Researcher: The target is ribosomal silencing factor RsfS from an Acidobacteriota bacterium: MSKALKKEIVEDEPTPVKAASLSVDEEILDQVRMAVAAAEEKKAENIVALRLSALTEFTDYFIICTGNSTRQTQAIADEVTAQLKKNYRLRPLNTEGYTSAEWILIDFGAFVLHVFTETSRSFYDLERLWRDAEVVRF

The starting minibinder is: DWEDYAERALKKALDVLTSKDGSIEEVEEAAEAIREILDRLENKEDDDDDDDDDDRPIIPLLKALLILLERGIRRFERRRR

Computed backbone of the complex, before any changes:
Amino acid sequence: MSKALKKEIVEDEPTPVKAASLSVDEEILDQVRMAVAAAEEKKAENIVALRLSALTEFTDYFIICTGNSTRQTQAIADEVTAQLKKNYRLRPLNTEGYTSAEWILIDFGAFVLHVFTETSRSFYDLERLWRDAEVVRF
Amino acid sequence: DWEDYAERALKKALDVLTSKDGSIEEVEEAAEAIREILDRLENKEDDDDDDDDDDRPIIPLLKALLILLERGIRRFERRRR
């Protein structure tokens, strides 16, 4: 009944209640880690994950990264989507900007992926707007 | 000019989205302003039939912010009920 069964066998074997109490947020954080790794695989630059749950109730995390061309932003978005579908059966709730690919936004529910070109990222400067957000480190 | 209006509406939407203290009225006002701007941009696009949308990255941002604001409205409406 616990997250330990998803890992096959729990290594720290008194199966503590805290493992069960963390399962939802830890599962979301694992999805964010997968998204970051997928973006890194496609050579995304300046990847930042922001935890927004303490600041707003509209979403839990942003992932913000940069592709060096509109083709690369599409490739990053595609790889993130594919890995989340493969490993978590997670599908986008909404996608915007994929065709122009200057800024691709994919709403995965608890987190939102932003893939910018460098010019668009500098223009919007989303990180400044949420500068009080906790930066999630991986 | 409308770019100043759009910028102010964008800043208001971001302010609402970054605050846990926003009221349903503030969220609804921000969403309505964003809808208005999108409606204007889409009507301009239909009317002129040119490719200004290639130079306007603001439409994807506005749509993104509207998605978030509408999620907030639904959460407030459930609590009000």

Modeller: Nothing here is measured; all structures and effects on binding are computed predictions.

Researcher: Does the binder variant with L17Q and K63Y bind more tightly than the starting design?

Modeller: No, far less tightly, by prediction. Binder L17, in helix 1, lies against target F58 and hydrogen-bonds through its backbone to target T56. Binder K63, in helix 3, rests on target E96. The variant has no reliable pose. Polar glutamine may suit the aromatic ring poorly, but either edit could be responsible.

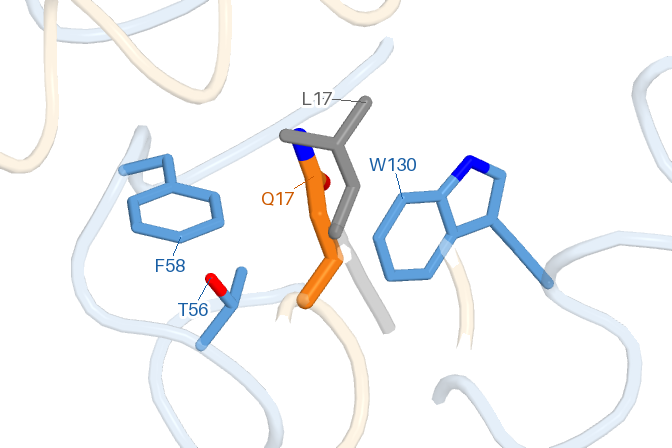
L17Q beside target T56, F58 and W130, with the old side chain gray, the new one orange and target residues blue. Only one of the repeated predictions is pictured each time, with dashes for its possible hydrogen bonds; some don't hold up in repeat predictions, and the text doesn't count them.

Researcher: Hypothetically, would L68D make binding worse or better?

Modeller: Worse, in the prediction. Binder L68, in helix 3, touches target F62, and with aspartate the binder cannot be placed confidently. Burying a charge against that ring is probably costly.

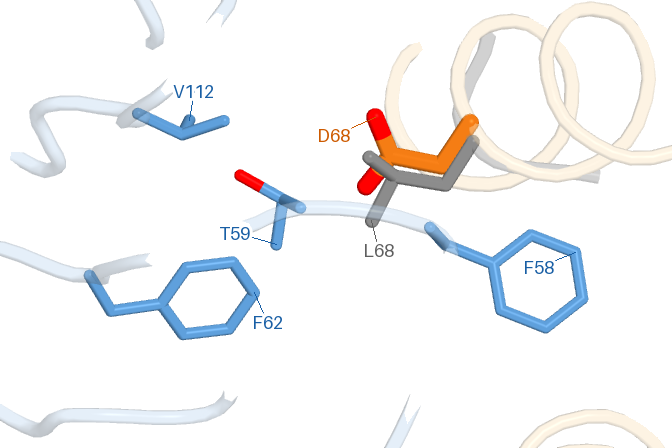
L68D laid onto the earlier pose, near target F58, F62 and V112.

Researcher: Tell me whether S19T with K63R gains or loses affinity.

Modeller: Neither; predicted affinity is about the same. Binder loop residue 19 only grazes target L55 as serine or threonine, and arginine at 63 meets target E96 as lysine does. Both edits conserve the chemistry, and the starting design remains the running best.

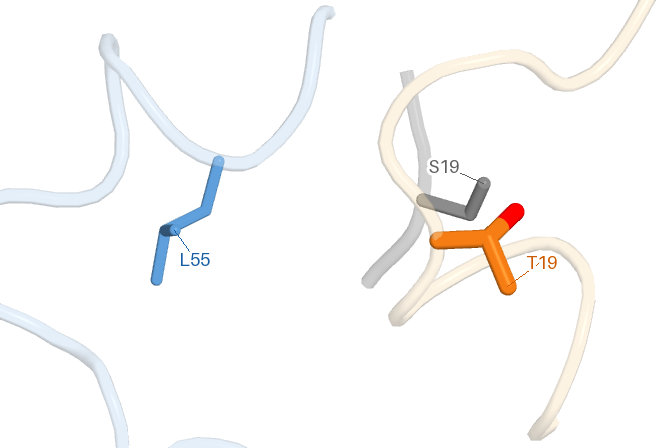
S19T beside target L55.

Researcher: Does the variant with L17T and L69F bind more tightly than the running best?

Modeller: No, it is expected to bind less tightly. Threonine is shorter and more polar than leucine, so it may cover target F58 less well. Binder L69 only brushes that ring beforehand. Without a dependable pose, the effect of phenylalanine there is unclear.

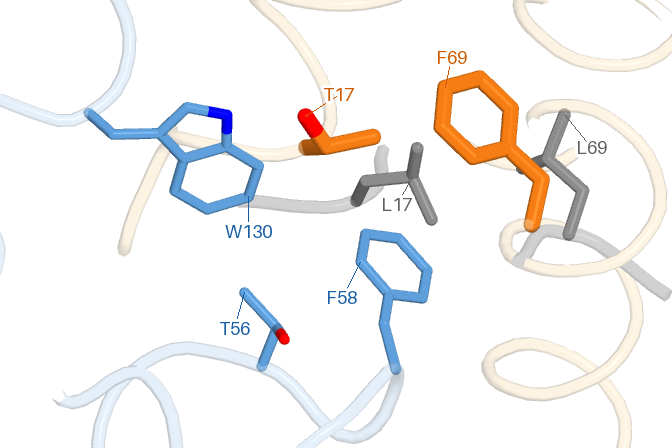
L17T and L69F with target T56, F58 and W130.

Researcher: Would I58L with L68F make the binder worse or better?

Modeller: Better, as modelled, and both edits enter the running best. Where binder L68 touches target F62, F68 reaches target F58, F62, L105, V112 and H114. Binder residue 58 gives up a marginal contact with target Y124, and binder R71 loses its hydrogen bond to the backbone of target F58. The larger ring filling a mostly hydrophobic patch is the likely benefit, though the edits are not separated.

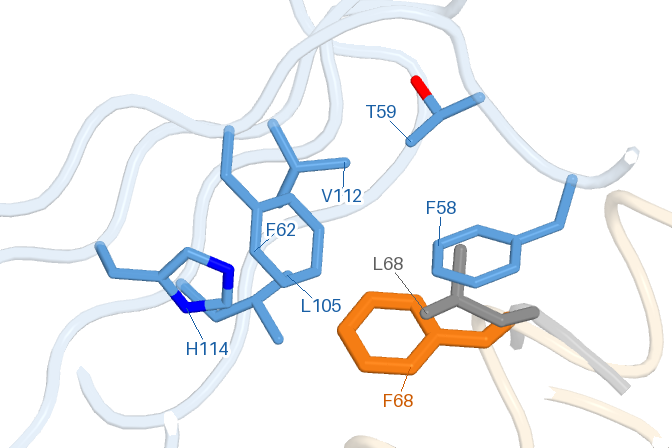
L68F among target F58, F62, L105, V112 and H114.

Researcher: Does L17K with S19T gain or lose affinity?

Modeller: It loses a great deal of predicted affinity, and no clear pose emerges. S19T is tolerated alongside K63R, so suspicion falls on L17K, which puts a charged side chain where leucine covers target F58.

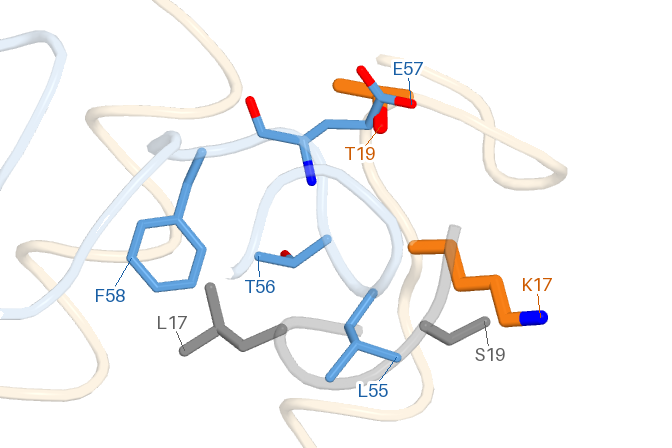
L17K and S19T laid onto the earlier pose, near target L55, T56 and F58.

Researcher: Does the F68M variant bind more tightly than the running best?

Modeller: No, less tightly, according to the prediction, and its placement is uncertain. Methionine is hydrophobic but flexible, and probably cannot replace the broad ring lying among target F58, F62, L105, V112 and H114.

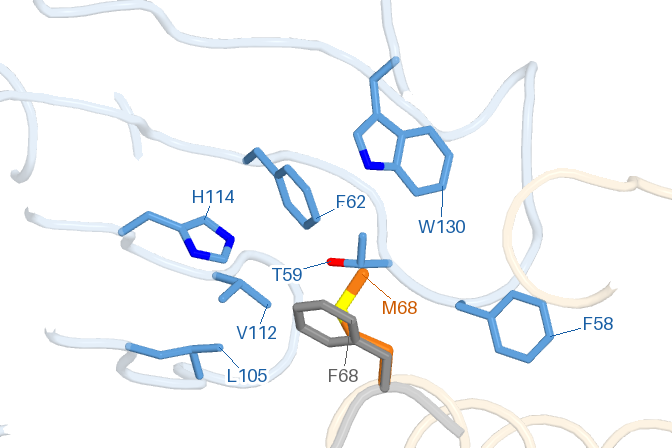
F68M with target F58, F62, L105, V112 and H114.

Researcher: Hypothetically, would T18A with K20M make binding worse or better?

Modeller: Far worse, as computed. Binder T18, in helix 1, touches target W130. Binder K20, in the following loop, lies along target A54 through E57, hydrogen-bonds to the backbone of target S53 and forms a salt bridge with target E57. Methionine lacks the charged amine for such bonds, and alanine offers less surface. Either may matter, as the variant has no trustworthy pose.

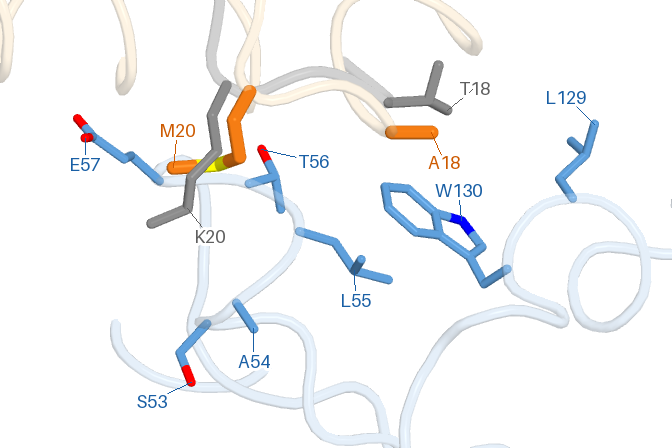
K20M and T18A with target S53 through E57, L129 and W130.

Researcher: Tell me whether A64Y with I67M gains or loses affinity.

Modeller: It loses predicted affinity. In binder helix 3, tyrosine at 64 keeps alanine's contact with target W103, adds target F62, L105 and H114, and hydrogen-bonds to target W130. Binder R71 also regains its bond to target F58. Methionine at 67 keeps target L105 and D107 but loses N94 and E96. That loss, or crowding by tyrosine, may outweigh the gains; the contacts alone do not explain it.

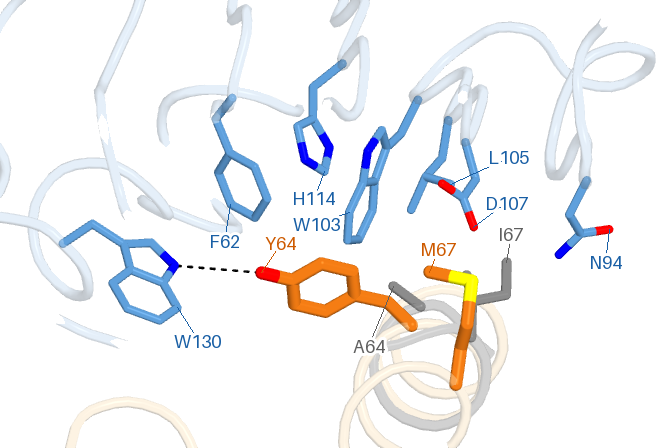
I67M and A64Y with target F62, N94, W103, D107 and W130.

Researcher: Does I67Y with R79A bind more tightly than the running best?

Modeller: No, modelled binding is weaker. Tyrosine at binder 67 gains a hydrogen bond to target D107 but drops isoleucine's contacts with target E96 and L105. Alanine at 79 removes a salt bridge to target E57, and the one between binder R75 and target D60 also disappears. Lost packing and lost charge pairing could both contribute.

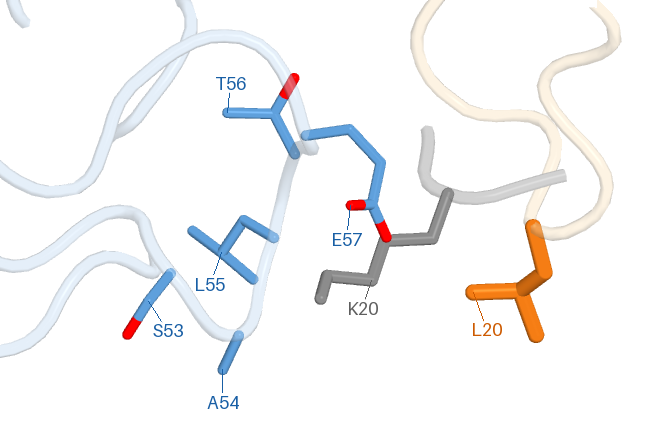
K20L laid onto the earlier pose, near target S53 through E57.

Researcher: And taking the variant that comes just before that one, would K20L with L61I make binding worse or better?

Modeller: Far worse, by prediction, with no settled pose. Leucine cannot reproduce the polar bonds of binder K20 to target S53 and E57. Isoleucine may also fit differently where binder L61 meets target Y124. Neither of these variants is carried forward.

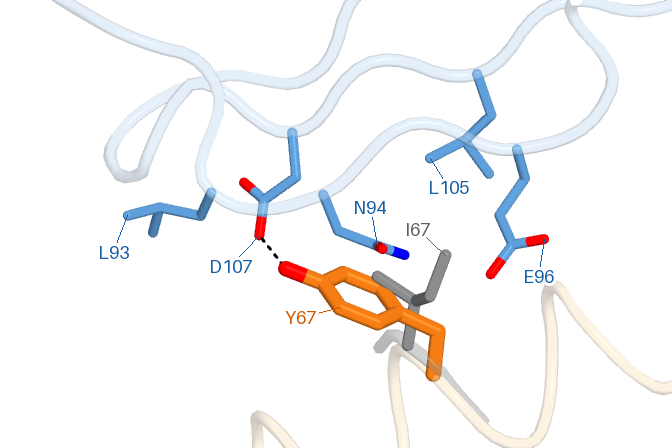
I67Y with target N94, E96, L105 and D107.

Researcher: Does the L17H variant gain or lose affinity?

Modeller: It loses heavily in predicted affinity and cannot be placed with confidence. This single edit shows that binder position 17 matters on its own. Histidine could still offer a backbone bond to target T56, so the likely problem is replacing leucine's nonpolar fit against target F58 with a polar ring.

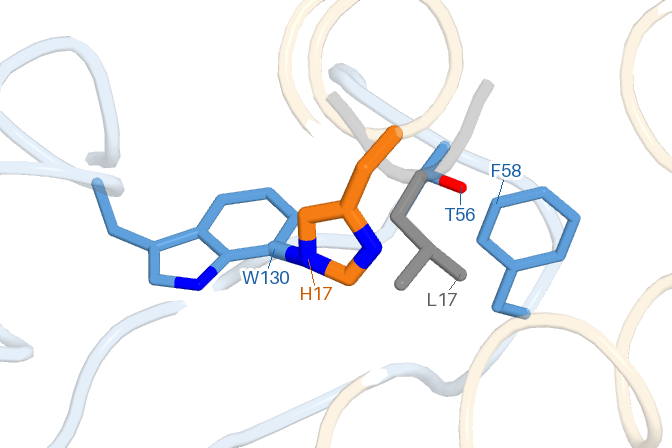
L17H beside target T56, F58 and W130.

Researcher: Does the G72L variant bind more tightly than the running best?

Modeller: Yes, far more tightly in the prediction, and it becomes the running best. Glycine in binder helix 3 scarcely reaches target F58, whereas leucine rests against both E57 and F58. Binder P60 now meets target W103, and binder R71 recovers its bond to the F58 backbone. The salt bridges from binder K20 to target E57 and binder R75 to target D60 go, as does binder I67's contact with target L105. Leucine plausibly fills a gap and steadies the helix, outweighing those losses.

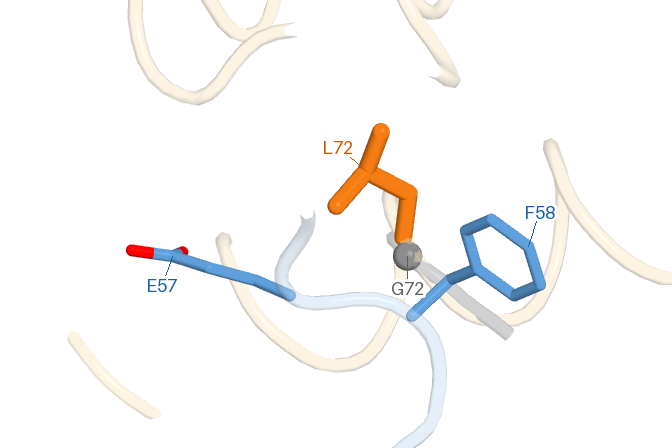
G72L beside target E57 and F58.

Researcher: Would K20L with K63Y make this binder worse or better?

Modeller: Far worse at binding, as modelled, with no convincing pose. Binder K20 has no salt bridge to lose now, which suggests that its bond to the target S53 backbone and its fit along that loop matter. However, tyrosine replacing binder K63 against target E96 could share the blame.

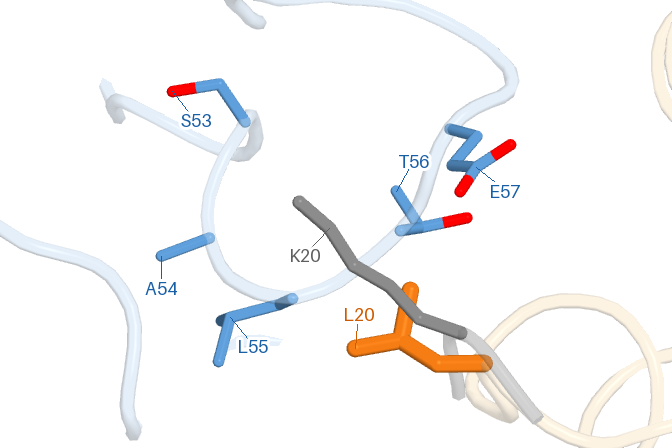
K20L with target S53 through E57.

Researcher: Tell me whether P57K with L61F gains or loses affinity.

Modeller: Neither; computed affinity is essentially unchanged, and the edits are not kept. Lysine at binder 57 preserves proline's contact with target F123 and its backbone bond to target Y124. Phenylalanine at 61 keeps target Y124 and adds W103 and L129, yet the extra contact brings no evident benefit.

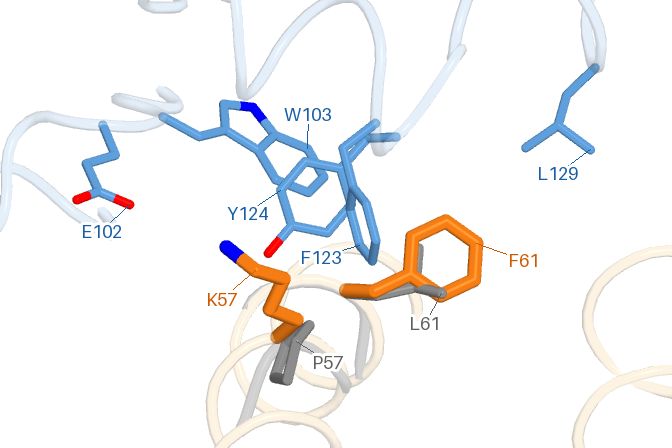
L61F and P57K with target W103, F123, Y124 and L129.

Researcher: Does T18Q with R75K bind more tightly than the running best?

Modeller: Yes, more tightly, by prediction, and both edits are kept. Binder residue 18 trades contact with target W130 for a hydrogen bond to the backbone of target L129, plausibly through glutamine's longer reach. Lysine at 75 retains arginine's bond to the target E57 backbone and also lies against that residue. Either edit could supply the gain.

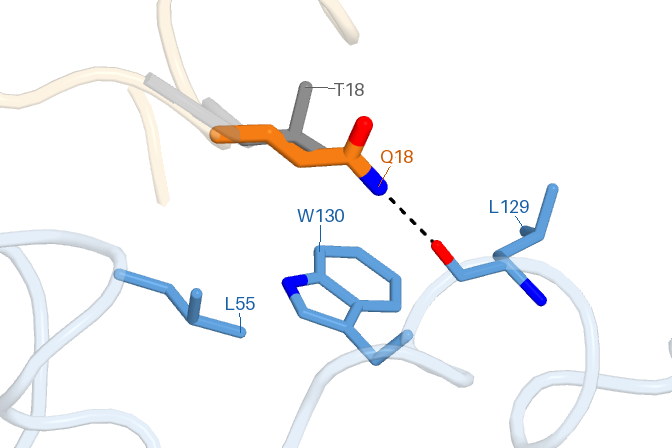
T18Q with target L55, L129 and W130.

Researcher: Which design is best overall?

Modeller: The one carrying T18Q, I58L, L68F, G72L and R75K. It has a confidently modelled interface and is predicted to bind far better than the start: DWEDYAERALKKALDVLQSKDGSIEEVEEAAEAIREILDRLENKEDDDDDDDDDDRPLIPLLKALLIFLERLIRKFERRRR

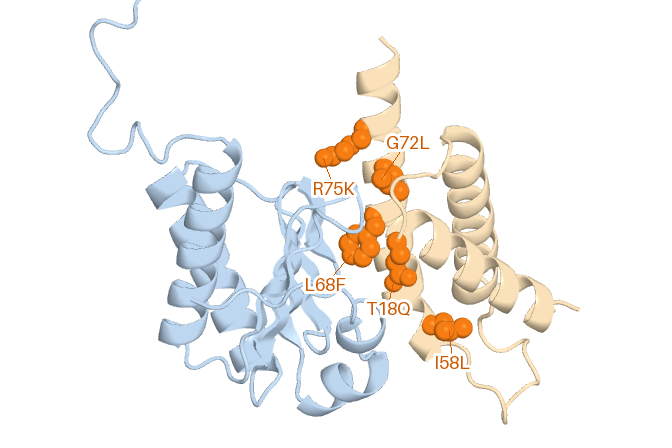
The final complex, with the target pale blue, the binder pale orange and side chains that differ from the start as orange spheres.

Researcher: What does this target want from a binder?

Modeller: The predictions favor nonpolar side chains around target F58: leucines at binder 17 and 72, and phenylalanine at 68 extending to target F62, L105 and V112. Around these, they favor hydrogen-bond donors aimed at the target's backbone, with binder K20 reaching S53, Q18 reaching L129, R71 reaching F58 and G109, and K75 reaching E57. Binder P60, L61 and A64 cover target W103, binder I67 rests by target N94 and E96, and binder R79 pairs with target E57.

They disfavor polar or charged residues at binder 17, and aspartate or methionine at 68. Paired edits argue, less directly, against making 20 hydrophobic, placing tyrosine at 63 or 64, replacing I67 or shortening R79. Added contacts alone do not ensure better predicted binding; the enlargements associated with gains are those beside target F58.